A binder for this site on an N-acetylmuramoyl-L-alanine amidase from Bacillales had to suit a chemically mixed surface. Aromatic rings lay among acidic side chains and loops with exposed backbone, and covering such polar groups costs them their contact with water unless the binder supplies new partners.

The target sequence was: MQRIYIDPGHGGRDTGAIGYGLVEKEIALDIGLKMSIYLRDNFVGMYRRMSRTDDTFVDLQTRTNDANSWGADVFVSIHVNAFDGSARGFETFIHDSNPTWARALQSIMHPLIFEGVQNFDALTPNRGQKMANFHVLRESQANTILTENLFIDHDSDAALLRDPNFISALAAEHAEGVANFLGLTRTS

The starting design, a 67-residue minibinder, was: MDEAFARLAFSPGVSPEEYLRLVAEYEGLDPETLRRLAEAYRRYPEEVRLLIKQGYPAEEVIEALRR

Modelled complex:
């Protein structure tokens, strides 16, 4: 049985980024919850666990300790990007060490999610598959990806993030990507 | 990150100088740390903002981008 850890970023007192009346912690949770439900409804052969399922603050160490103690095979951290209002688009990160299986996870998830984004707005930039030394990427023992789902402080991206159909599509593609990577059996 | 900081820092068109001032106020940075963060910002502005959003204190951001 595969163990999928879903990590909606921020929460509680940590709002994450804010733009155009949207709040990162709320969008990340919405995507994460919908991803979890989509996996439950469409696949078998896995267990799901989330760092949070409500508006609760969970520090970075607690997120990775929980996933590691549980024995997560995949860790998906969900975020929304921000800059100075001038940037937009989709990007994902794995750890700087370029781990073989995390790279494989990223190579499946990134194009799949990005294709789903383009169905709503073909002009959305593909900012690329990247590496970074973020805590969850470094400290998680699982194959770990962090997704930055458009820029909350760019008007075109914020318009997409406000659309519940877009959020549902994002969540579905996160789930499909993980399921593809793990080779999960689809429900009949 | 604090909601008040987030609302100010992610306003469209916030200048580099204003952003750095907000970070310095939010974290209570001394002048030398602020100067080093400003140097990192000039070279890697998107990376600095992303790392701050992810919750890294300025000193860790500076160290992560040295190279």
């Amino acid at each position: 049985m595969q163990r999928i850890y879903i990590d909606p970023g921020h929460g509680g007192r940590d709002t994450g980024a804010i733009g155009y009346g949207l709040v990162e912690k709320e969008i990340a949770l919405d995507i994460g919850l919908k991803m979890s439900i989509y996996l439950r409804d469409n696949f078998v052969g896995m267990y799901r666990r989330m760092s949070r399922t409500d508006d609760t603050f969970v520090d970075l160490q607690t997120r990775t300790n929980d996933a590691n103690s549980w024995g997560a095979d995949v860790f998906v951290s969900i975020h929304v990007n921000a800059f100075d209002g001038s940037a937009r688009g989709f990007e994902t990160f794995i750890h700087d060490s370029n781990p073989t299986w995390a790279r494989a996870l990223q190579s499946i998830m990134h194009p799949l999610i990005f294709e789903g984004v383009q169905n709503f707005d073909a002009l959305t930039p593909n900012r690329g598959q990247k590496m970074a030394n973020f805590h969850v990427l470094r400290e998680s023992q699982a194959n770990t990806i962090l997704t930055e789902n458009l820029f909350i402080d760019h008007d075109s991206d914020a318009a997409l993030l406000r659309d519940p159909n877009f959020i549902s599509a994002l969540a579905a593609e996160h789930a499909e990507g993980v399921a593809n990577f793990l080779g999960l059996t689809r429900t009949s | 990150m604090d909601e008040a900081f987030a609302r100010l820092a992610f306003s469209p068109g916030v200048s580099p100088e204003e952003y750095l001032r907000l970070v310095a106020e939010y974290e209570g940075l001394d002048p030398e740390t602020l100067r080093r963060l400003a140097e990192a910002y000039r070279r890697y502005p998107e990376e600095v903002r992303l790392l701050i959003k992810q919750g890294y204190p300025a000193e860790e951001v500076i160290e992560a981008l040295r190279r």

It met the target mainly through its first and fourth helices. All structures and binding outcomes here were computed, and none was tested by experiment. Each variant was built from, and compared with, the best design so far, called the incumbent.

The first variant put valine in place of Leu50, a fourth-helix residue that rested against the target's Phe93 and Phe134. With valine present, the binder's hold was predicted to loosen greatly. No reliable bound arrangement emerged. Valine is shorter and less suited to helices, so it probably supported this aromatic patch poorly.

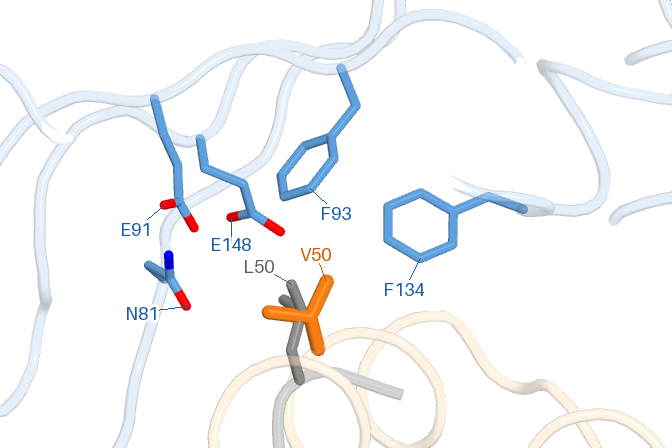
Valine in place of Leu50 near the target's Phe93 and Phe134, with the old side chain gray, the new one orange and target residues blue. These views use one predicted model apiece and draw its polar contacts as dashes; the text follows the consensus of the predictions, so the two can differ.

Next came tyrosine in place of Glu46, on the same helix, where the glutamate touched the target's Phe83 and formed a salt bridge with Arg127. The models classed this edit as affinity-enhancing, and it became the incumbent. Tyrosine gave up the salt bridge but hydrogen-bonded to the target's Asn81 and Glu91 while packing against Phe83 and Phe151. A ring tipped with a hydroxyl apparently served both the oily and polar neighbors.

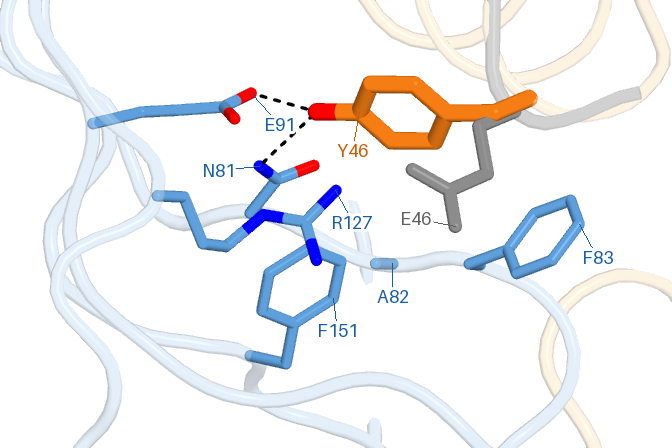
Tyrosine in place of Glu46, with the target's Asn81, Phe83, Glu91, Arg127 and Phe151.

Arginine was then tried in place of Lys53. This fourth-helix lysine paired with the target's Glu24 and Glu148, hydrogen-bonded to the Val80 backbone and touched Ala17 and Asn81. The predicted outcome was a large loss of affinity. Arginine kept both salt bridges but traded the Val80 bond for bonds to Asn81 and the Ala82 backbone. Its broad, flat tip may have fitted less comfortably than lysine's compact one.

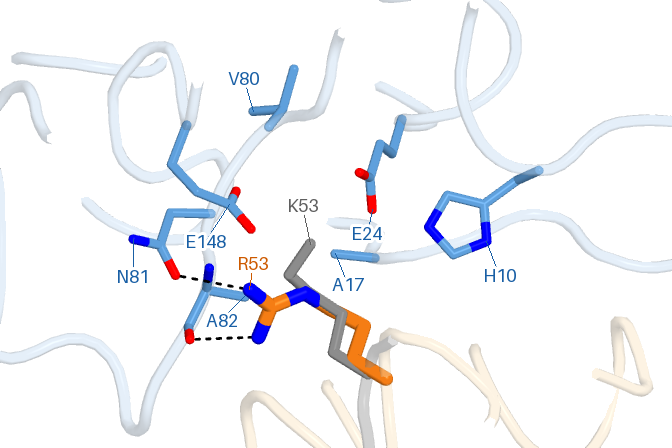
Arginine in place of Lys53, with the target's Glu24, Val80, Asn81, Ala82 and Glu148.

On the first helix, threonine went in place of Ala6, which sat against the target's Ile18. The modeled grip weakened, so Ala6 stayed. Threonine hydrogen-bonded to the target's Thr15 but left Ile18. Elsewhere, the binder's Tyr56 gained a backbone partner in Asn133, while its Met1 lost a bond to Asp14 and its Tyr46 and Lys53 lost some packing. The new bonds seemingly did not repay the disturbance.

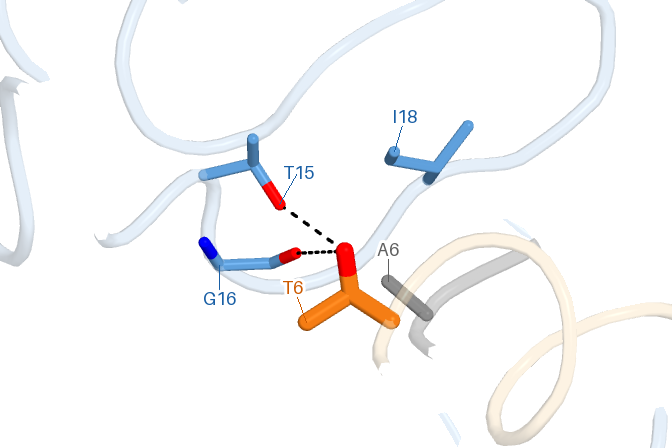
Threonine in place of Ala6, with the target's Thr15, Gly16 and Ile18.

One variant combined asparagine in place of Ala6, tyrosine in place of Phe10 and histidine in place of Leu51. The old residues touched the target's Ile18, its Ala17 and Ala82, and its Phe134, respectively. Together the edits were computed to enhance affinity, and all three were carried forward. Tyr10 and His51 kept their predecessors' partners, while Asn6 exchanged Ile18 for hydrogen bonds to Thr15 and the Gly16 backbone. The binder's Met1 lost its bonds to Asp14 and Thr15, and its Lys53 lost touch with Ala17. This comparison could not credit any single edit.

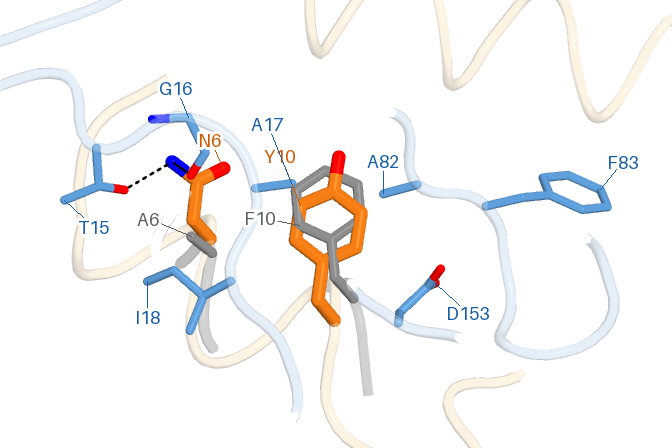
Tyrosine in place of Phe10 and asparagine in place of Ala6, with the target's Thr15, Gly16, Ala17, Ile18 and Ala82.

Arginine in place of Lys53 was tested on this new incumbent, where the lysine still engaged the target's Glu24, Glu148, Val80 and Asn81. The prediction was a loss of affinity, and lysine remained. Arginine again bonded to Asn81 and the Ala82 backbone rather than Val80, and this time also lost the Glu24 salt bridge, suggesting an imperfect fit between the acids.

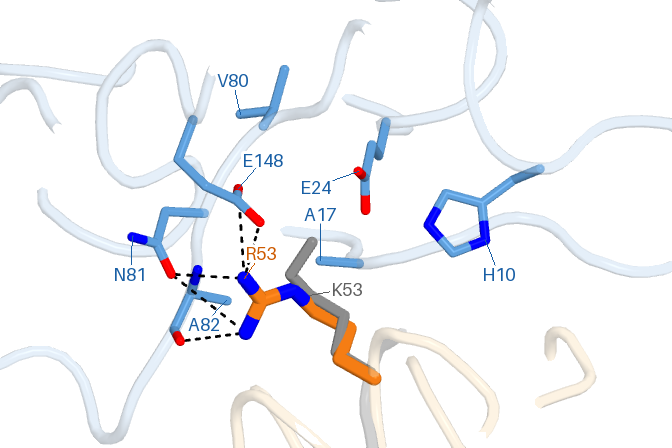
Arginine in place of Lys53, with the target's Ala17, Glu24, Val80, Asn81, Ala82 and Glu148.

Proline followed in place of Arg49, a fourth-helix residue that lay against the target's Phe83 and hydrogen-bonded to its backbone. Given proline, the hold was expected to slacken sharply. The complex could not be modeled with confidence. Proline cannot donate that bond and tends to disrupt helices, either of which might account for the result.

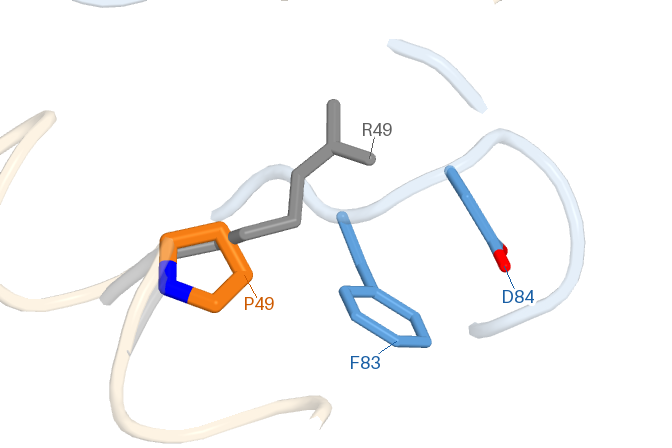
Proline in place of Arg49, overlaid on the incumbent's pose, with the target's Phe83 and Asp84.

Another variant carried proline in place of Glu3, glutamine in place of Tyr46 and methionine in place of Leu50. Glu3, on the first helix, touched the target's Thr15; Tyr46 engaged Asn81, Phe83, Glu91 and Phe151; and Leu50 met Phe93 and Phe134. The set was classed as strongly affinity-reducing in the prediction and was dropped. Its placement on the target was uncertain. Losing the tyrosine ring was a plausible cause, but the edits' effects could not be separated.

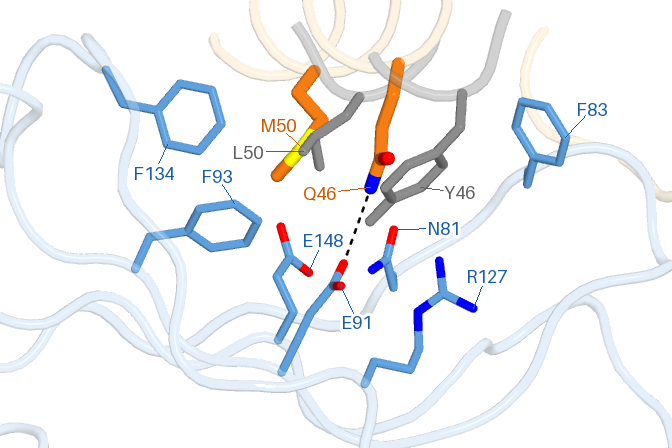
Glutamine in place of Tyr46 and methionine in place of Leu50, with the target's Asn81, Phe83, Glu91, Phe93 and Phe134.

Glutamate in place of Lys53 reversed the charge that paired with the target's Glu24 and Glu148. The computed result was a steep fall in affinity, with no dependable binding geometry. A carboxylate here would likely repel both acids, and it could not replace lysine's hydrogen bond to the Val80 backbone.

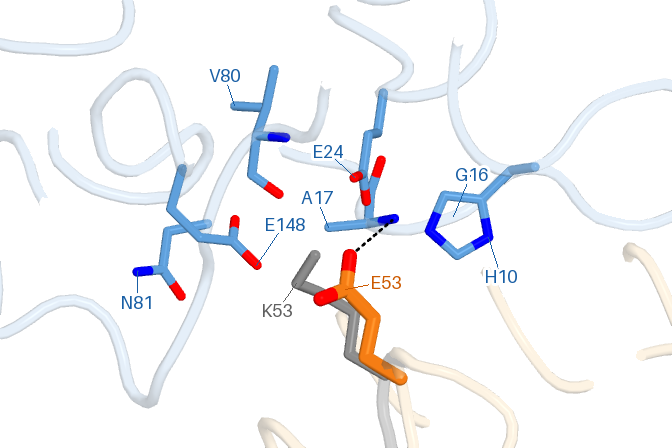
Glutamate in place of Lys53, with the target's Glu24, Val80, Asn81 and Glu148.

Alanine was put in place of Tyr10, whose ring reached from the first helix to the target's Ala17 and Ala82. With this edit, the modeled hold became much looser, so tyrosine stayed. Alanine touched Ala17 and Ile18 but no longer Ala82. The binder's Asn6 also lost its bond to Gly16, although its Tyr56 gained one to the Phe134 backbone. A large side chain was probably needed to span the two target loops.

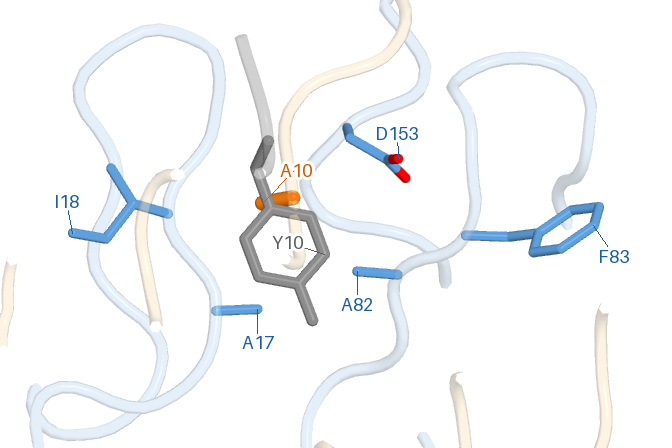
Alanine in place of Tyr10, with the target's Ala17, Ile18 and Ala82.

Alanine in place of Asn6 restored the starting residue at a position then hydrogen-bonded to the target's Thr15 and Gly16. The calculation marked it as affinity-enhancing, making it the incumbent. Ala6 settled against Ile18 again, and the binder's Met1 recovered its backbone bonds to Asp14 and Thr15 and its contact with Gly16. Both threonine and asparagine had disturbed Met1, so a small nonpolar residue seemed to let the chain's end seat better. The earlier three-edit gain could now be traced to Tyr10, His51 or both.

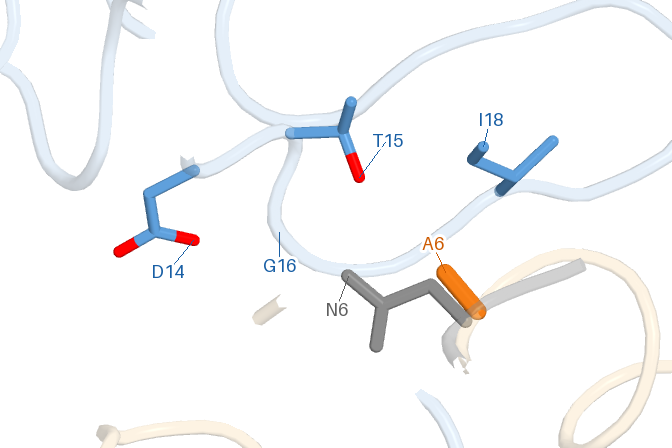
Alanine in place of Asn6, with the target's Asp14, Thr15, Gly16 and Ile18.

Histidine was tried in place of Tyr56, a loop residue that contacted the target's Leu60, Phe134 and His135 and hydrogen-bonded to the His135 backbone. Predicted affinity was essentially unchanged, and the incumbent kept tyrosine. Histidine preserved the backbone bond and the Phe134 contact, which may have been enough. It gave up packing against Leu60 and His135, and the binder's Lys53 slipped away from Ala17.

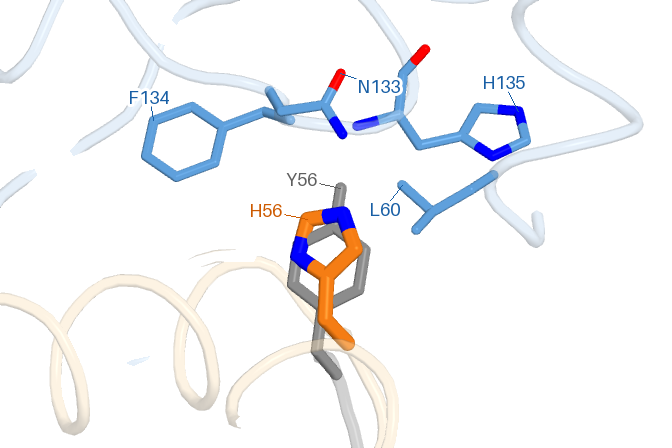
Histidine in place of Tyr56, with the target's Leu60, Phe134 and His135.

Arginine in place of Lys53 came up again, with the lysine touching the target's Ala17 and Asn81 and bonded to Glu24, Glu148 and Val80. The binder's grip was predicted to weaken, and the edit was discarded. Here arginine retained all those partners and added a hydrogen bond to Asn81, so the contacts did not explain the result. Its greater bulk remained a possible cause in all three backgrounds.

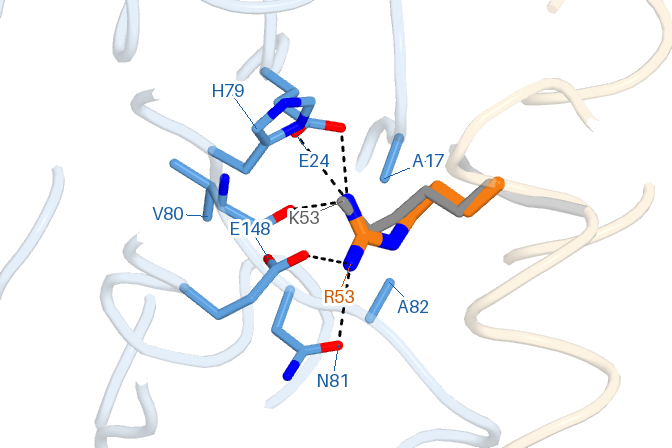
Arginine in place of Lys53, with the target's Ala17, Glu24, Val80, Asn81 and Glu148.

Methionine went in place of Gln54, a fourth-helix residue that hydrogen-bonded to the target's His79 and Glu148 and leaned on Phe134. The models placed it among the affinity-enhancing edits, and it became the incumbent. Methionine made neither hydrogen bond, instead nestling against His79, Phe134 and Leu146. A flexible nonpolar chain probably suited this recess better than an amide, which is costly to remove from water.

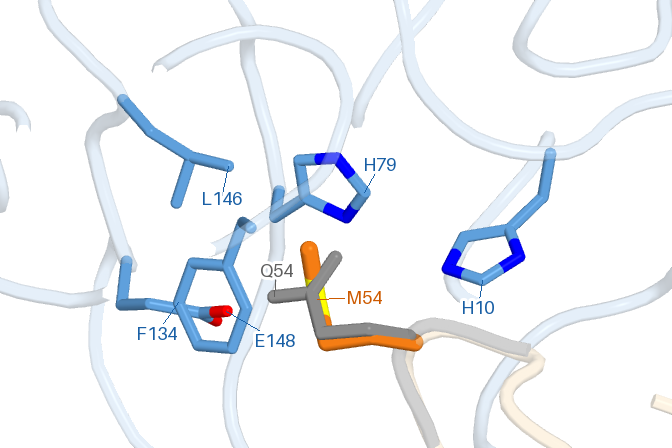
Methionine in place of Gln54, with the target's His79, Phe134, Leu146 and Glu148.

Asparagine in place of Asp2 removed a charge near the binder's N-terminus, where the aspartate only grazed the target's Arg13 and Thr15. No real change in affinity was predicted, so aspartate stayed. Asparagine was just as peripheral, suggesting that this charge contributed little.

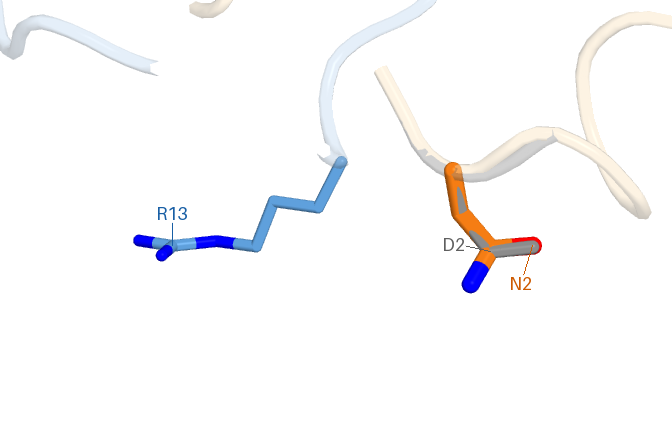
Asparagine in place of Asp2, with the target's Arg13.

The best design overall differed from the start by Tyr10, Tyr46, His51 and Met54. It had a confidently modeled interface and was predicted to bind far better than the starting design.

Its sequence was: MDEAFARLAYSPGVSPEEYLRLVAEYEGLDPETLRRLAEAYRRYPYEVRLHIKMGYPAEEVIEALRR

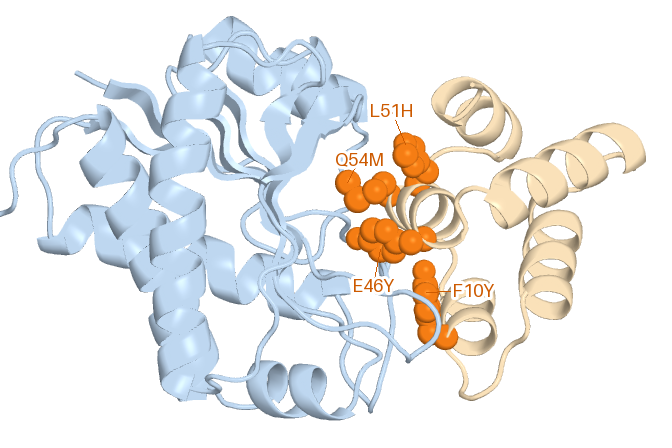
The final complex, with the target pale blue, the binder pale orange and side chains that differ from the start shown as orange spheres.

Taken together, the predictions favored an interface carried by the binder's fourth helix. They called for lysine at 53 between the target's Glu24 and Glu148, and tyrosine at 46 to combine aromatic packing with bonds to Asn81 and Glu91. Leucine at 50 and methionine at 54 suited the nonpolar surface around the target's Phe134, with arginine at 49 reaching the Phe83 backbone. On the first helix, they favored a small alanine at 6 against the target's Ile18 and an aromatic ring at 10 across Ala17 and Ala82. Tyr10 and His51 were supported as a pair, while positions 2 and 56 tolerated the similar residues tried.

The models argued against arginine or glutamate at 53, proline at 49, valine at 50, alanine at 10, and threonine or asparagine at 6. Extra hydrogen bonds alone did not ensure better predicted binding, and at positions 6 and 54 the preferred side chain gave them up for nonpolar contact.